# Side-chain changes in a minibinder against a bacterial periplasmic heavy metal sensor

The target is a bacterial periplasmic heavy metal sensor.

Target sequence: MRRLFLPLCLGLLAMAAADPARAFDNLNTMDRYQEEVKRQKLGPALGVDQQTVERLLQIDQRYKPLKEQAKKEALASFQQLQQVMRSPSPPEGQVRAILTQMIKARRESLNLQERQLEEEMAVLTPVQQARYLMFLMGLRKQMAQEALNLRGSPQREAKPLAPPRELPVVRPGP

Starting binder sequence: PLSEKGEAFLSVYKALAPDAIDPFDMLDALEEANEYIEKAGYEPVTKEDLEEIYNDLKEEGNDDNAAVAKQLLDLFEAEEE

All structures and binding effects described here come from computed models of the complex, not from measurement.

## Helices 1 and 2 against target L148 and its neighbors

Each variant is compared with the template, the best design so far, which is initially the starting binder. The first combines K14->R in helix 1, where the lysine forms a salt bridge with target D31, and Y36->D in helix 2, where the tyrosine rests on target A144 and L148. Predicted binding is weaker, and the template stands. The complex cannot be modelled reliably. Arginine retains its charge, whereas aspartate would bring a carboxylate to a nonpolar patch, making it the likelier cause.

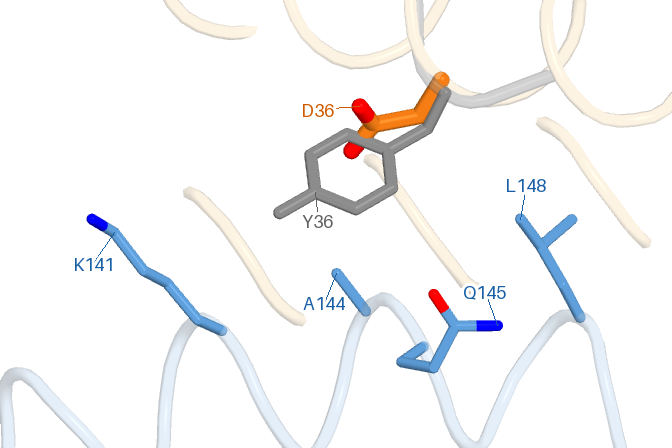
Y36->D, overlaid on the template's pose near target A144, Q145 and L148, with the old side chain gray, the new one orange and target residues blue. Each close-up shows one of several predicted models, with close polar atoms joined by dashes; the text counts only contacts that most of the models share.

The next variant carries A8->W, E38->D and L57->I. Binder A8 grazes target L148 and R151, L57 grazes target L27, and E38 makes no lasting contact. Predicted affinity is much lower, so the changes are dropped. No dependable binding mode emerges. Tryptophan may overfill the space at position 8, although aspartate and isoleucine could also weaken their helices.

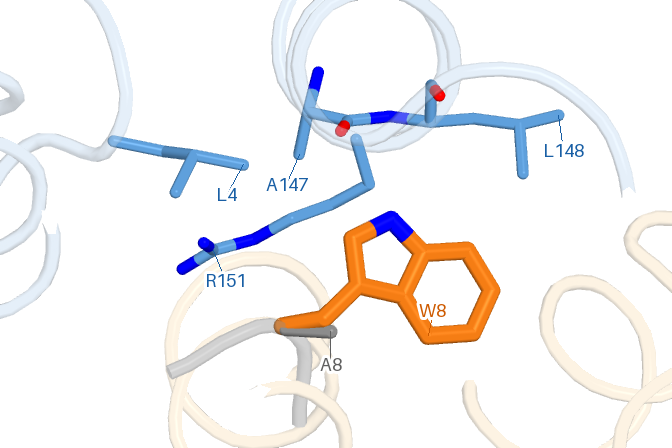
A8->W beside target A147, L148 and R151.

E32->L and A40->I in helix 2 are tested with E79->V. Binder E32 pairs with target R140, A40 lies against target L148, and E79 has no regular partner. The combination is computed to be unfavorable and is set aside. Its placement on the target is uncertain, but leucine cannot form the salt bridge, and isoleucine may be too bulky beside L148.

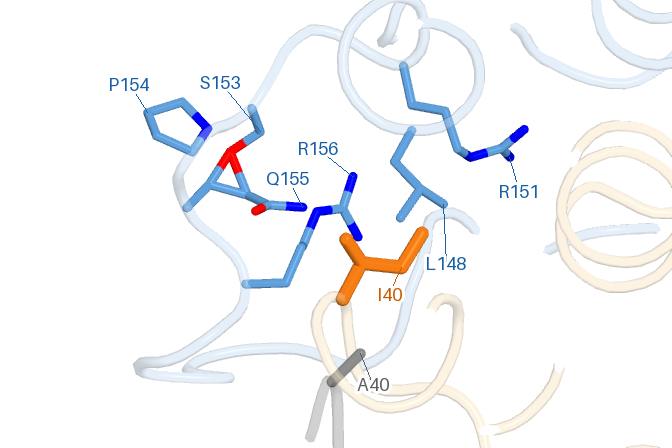
A40->I near target L148, R151 and P154.

## The end of helix 1 and the following loop

L16->P and I21->V come with E80->D. Binder L16 touches target R140 and A144 and hydrogen-bonds to R140 through its backbone. Binder I21 lies among target R106, S109, L110 and Q113, with a backbone hydrogen bond to S109, while E80 only brushes target R86. Predicted binding is far weaker, and the template is retained. The models yield no trustworthy complex. Proline probably distorts helix 1, and valine may underfill the site at position 21.

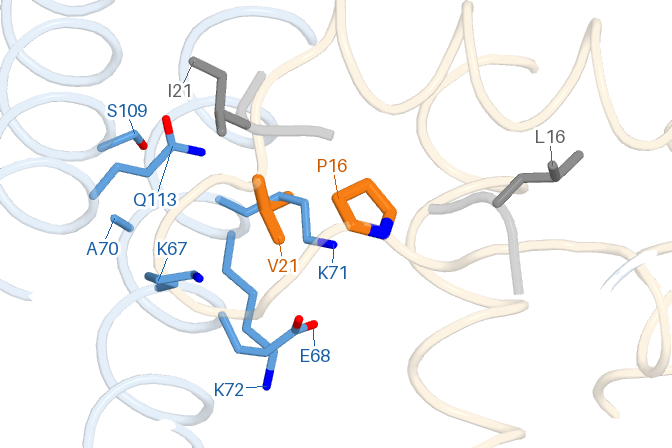
I21->V and L16->P, overlaid on the template's pose, with target K67, K71, S109 and Q113.

Another variant joins I21->L in that same site with E32->G, at the partner of target R140, and D74->H, at a helix 4 residue touching target Q79. Predicted affinity is lower, and nothing is carried forward. The binder finds no well-defined position. Leucine's different branching may matter, but so may glycine, which removes the salt bridge and loosens helices.

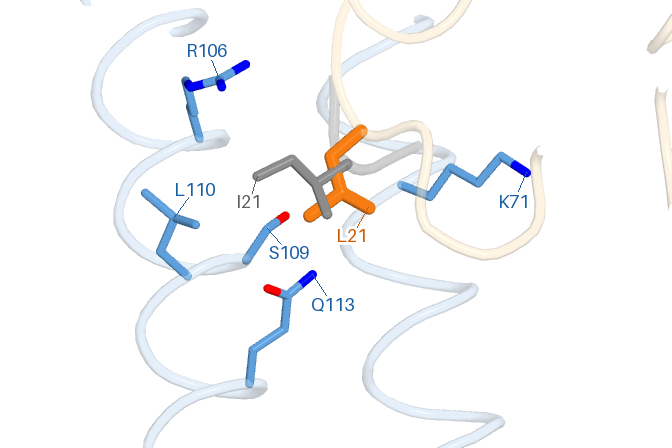
I21->L among target R106, S109, L110 and Q113.

## Helix 1 against target R151

E4->P replaces a glutamate that forms a salt bridge with target R151, and D49->E alters a helix 3 residue with no persistent target contact. Predicted binding is stronger, and this variant becomes the template. Binder P4 only skims R151, and E49 remains unengaged. Elsewhere, binder E7 gains a hydrogen bond to the backbone of target N26, the A20 backbone bonds to target K71, and I21 trades target Q113 for K67. The changed residues' own contacts do not explain the gain, though proline often suits the start of a helix.

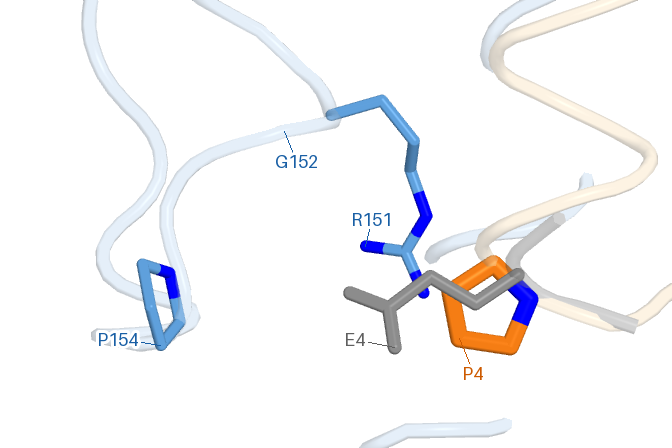
E4->P near target R151, G152 and P154.

P4->A, E7->A and L75->V follow. Binder P4 is only marginally in contact, whereas E7 touches target F24, bonds to the N26 backbone and pairs with R151. Binder L75, in helix 4, sits on target L75 and F78. These changes are computed to be unfavorable and are not kept. The binder shifts, A4 still skims target R151, A7 merely grazes A23 and L27, and V75 hardly reaches the leucine's former partners. Losing both the charge pair and nonpolar packing probably outweighs new contacts elsewhere, including a salt bridge from binder D19 to target R140.

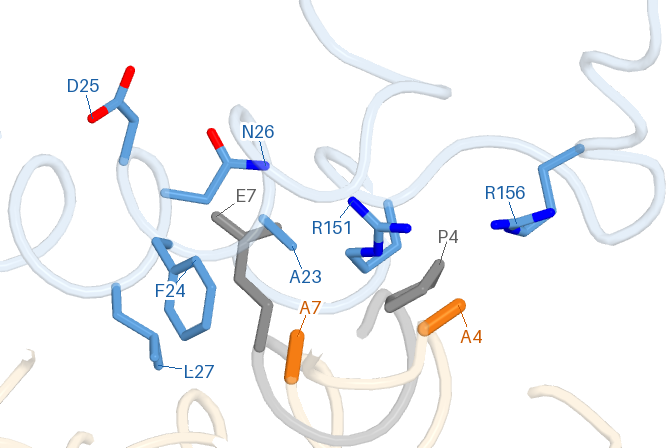
E7->A and P4->A with target A23, F24, N26, L27 and R151.

The glutamate paired with target R151 is next shortened by E7->D, alongside S11->A and P18->V. Binder S11 lightly touches target L27 and A147, and P18 rests on target R140. Predicted affinity is much higher, and all three changes enter the template. In a shifted pose, D7 keeps the salt bridge, A11 packs against target F24 and R151, and V18 brushes D31 and Q34. Binder K14 leaves target D31 for L27 and the F24 backbone. A shorter acid and a helix-favoring alanine may seat helix 1 more snugly, but no change is tested alone.

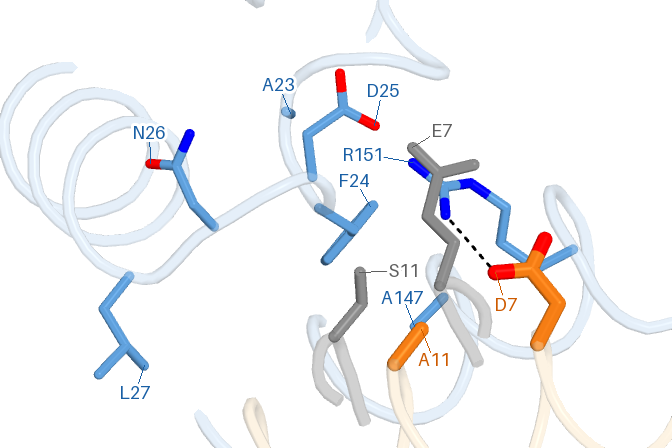
E7->D and S11->A with target F24, L27, A147 and R151.

D7->A, L16->Y and Y42->F are then combined. Binder D7 pairs with target R151, L16 contacts target R140 and A144, and the loop residue Y42 lies against target G152, hydrogen-bonding to its backbone. Predicted binding weakens sharply, leaving the template in place. No convincing arrangement is found. Alanine again removes the acid facing R151, and tyrosine may not fit the leucine's space.

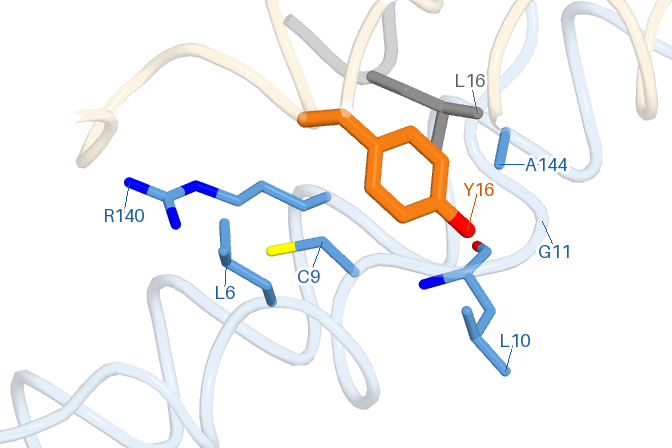
L16->Y near target R140 and A144.

## Helix 2 and its flanking loops

P4->M and P23->D accompany Y42->F at the contact with target G152. Binder P4 now touches target P154, and P23, at the start of helix 2, nestles against target A74, L75 and F78. The set is computed to be strongly unfavorable and is discarded. The models do not settle on a complex. Aspartate would place a charge on a hydrophobic surface, a plausible cause, though losing P4 may contribute.

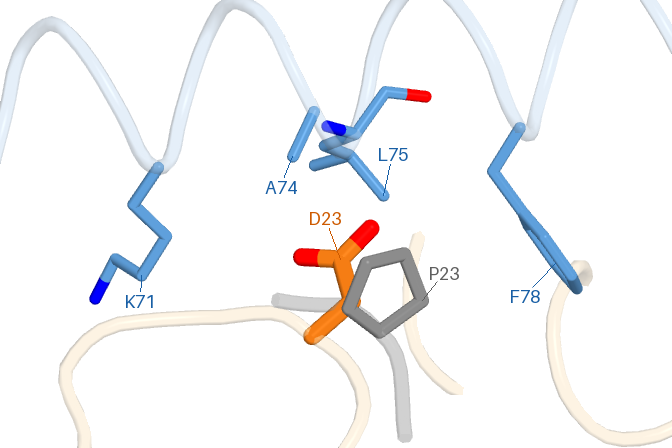
P23->D, overlaid on the template's pose, facing target K71, A74, L75 and F78.

E32->D, Y36->V and E77->R alter the salt bridge to target R140, the ring lying on target A144 and Q145, and a helix 4 salt bridge to target R86, respectively. Predicted affinity is far lower, so the template is unchanged. Binder D32 scarcely reaches R140, V36 touches L148 instead of the ring's partners, and R77 only grazes Q82. Aspartate seems too short and valine too small, while the charge reversal rules out pairing with R86.

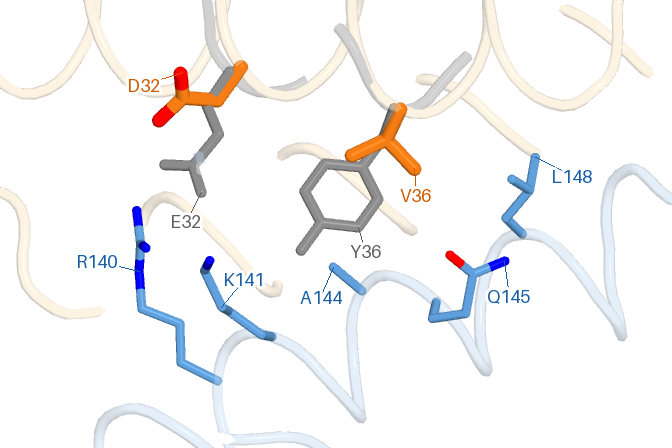
Y36->V and E32->D with target R140, A144, Q145 and L148.

L16->M, I21->Y and A40->L change three packing residues. Binder L16 meets target R140 and A144, I21 meets target S109, L110 and Q113, and A40 meets target L148. Predicted binding is much weaker, and the variant is abandoned. Its docking is too uncertain to interpret. Crowding at positions 21 and 40 is plausible, although earlier results suggest that position 21 is also sensitive to shape.

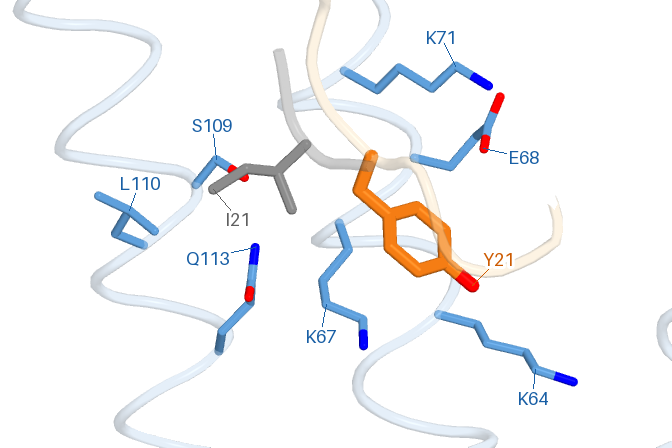
I21->Y among target K67, S109, L110 and Q113.

## Helix 4 and the polar rim

E32->G, at the salt bridge to target R140, returns with A78->L, where the helix 4 alanine touches target F78 and Q82. The pair is computed to be unfavorable and is not adopted. Binder L78 has the same partners as the alanine, while G32 makes no stable contact and binder L16 loses its hold on R140. This points toward position 32 as the likelier source of the loss.

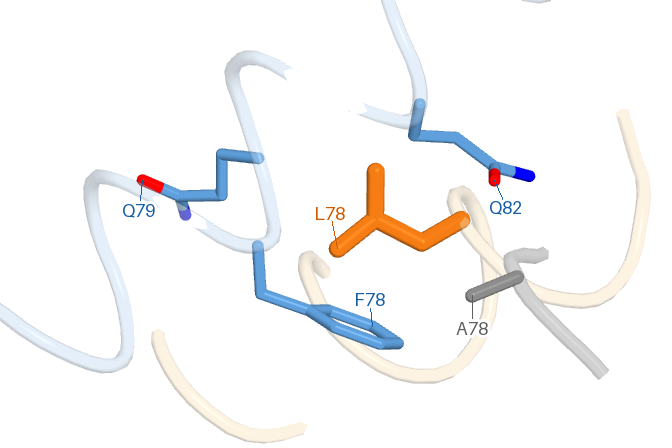
A78->L beside target F78, Q79 and Q82.

Y42->F, at the residue hydrogen-bonded to target G152, is paired with E81->Q, at the binder's terminus just within reach of target M85. Predicted affinity is essentially unchanged, and the template remains. Binder F42 still rests on G152, Q81 brushes R86, and binder M26 gains contact with target L75. The hydroxyl appears dispensable, which suggests that the large losses in earlier Y42->F variants came from their other changes.

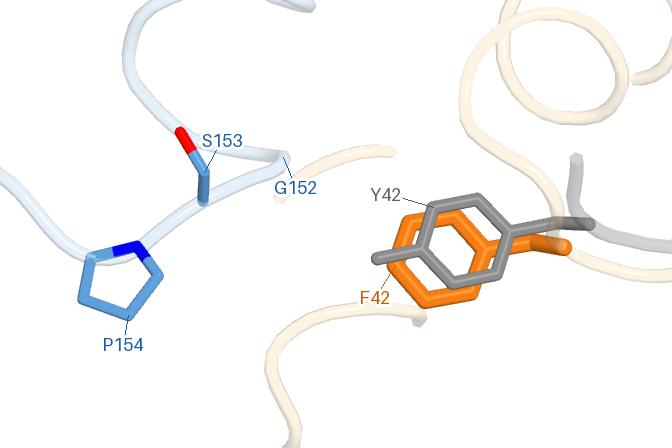
Y42->F beside target G152, S153 and P154.

K14->L is combined with D25->Q in helix 2 and D64->E in helix 4. Binder K14 bonds to the backbone of target F24 and lies along L27 and M30, while neither aspartate has a consistent partner. Predicted binding is stronger, making this the new template. Binder L14 packs against target N26 and L27, Q25 hydrogen-bonds to target Q113, and E64 touches target N26 and bonds to N28. Binder A15 and V18 gain contact with target M30, although helix 4 loses interactions with target L75, Q79 and R86. Nonpolar packing and longer polar side chains may each contribute.

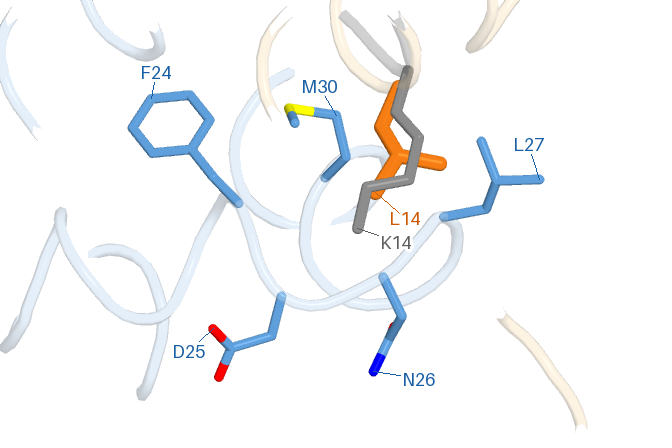
K14->L with target F24, N26, L27 and M30.

E32->K reverses the charge facing target R140, and I37->L alters a helix 2 residue at the fringe of target L148. Predicted affinity is lower, and the template is kept. Binder L37 remains peripheral, K32 has no lasting partner, and L16 loses its backbone bond to R140. Binder D19 pairs with that arginine instead but gives up bonds to target Q34 and Q113. As in every variant lacking E32, the lost salt bridge is a likely factor.

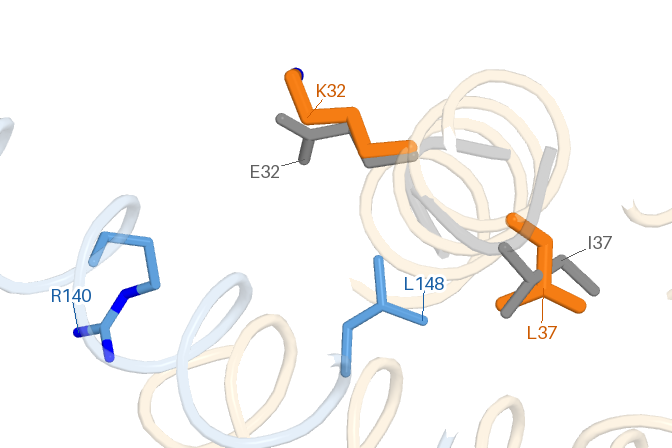
E32->K and I37->L with target R140 and L148.

## The interface as a whole

The best design carries E4->P, E7->D, S11->A, K14->L, P18->V, D25->Q, D49->E and D64->E. Its predicted binding is much stronger than that of the starting binder, and its interface is modelled with confidence.

Its sequence is: PLSPKGDAFLAVYLALAVDAIDPFQMLDALEEANEYIEKAGYEPVTKEELEEIYNDLKEEGNDENAAVAKQLLDLFEAEEE

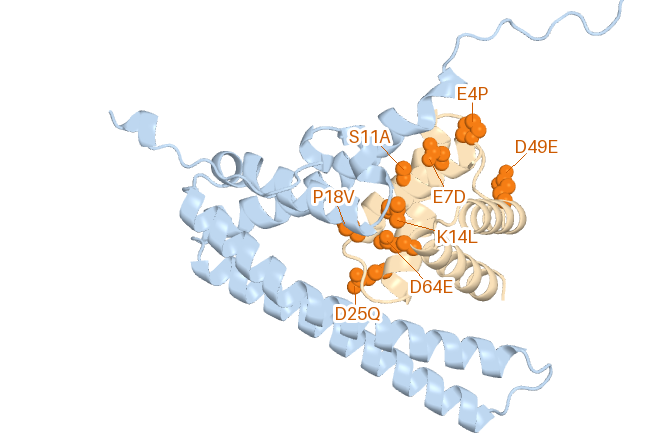
The final complex, with the target pale blue, the binder pale orange and side chains that differ from the start as orange spheres.

Because changes were always tested in groups, preferences at individual positions are inferences. The predictions favor an acid at binder position 7 facing target R151 and a full-length glutamate at 32 facing target R140. They favor small residues at 8, 11 and 40 near target L148 and R151, with L16 and the aromatic Y36 covering target A144. Binder I21 suits the site by target S109 and Q113, while P23 and L75 supply nonpolar contact with target F78. Around target N26 to M30, the favored design places nonpolar residues at 14 and 18 and a glutamate at 64, and its Q25 reaches target Q113.

The predictions disfavor removing either key acid, shortening or reversing E32, adding bulk at 8 or 40, and putting charge at 23 or 36. Even conservative replacements of L16 and I21 appear only in variants with weaker predicted binding, whereas the hydroxyl of Y42 seems to matter little.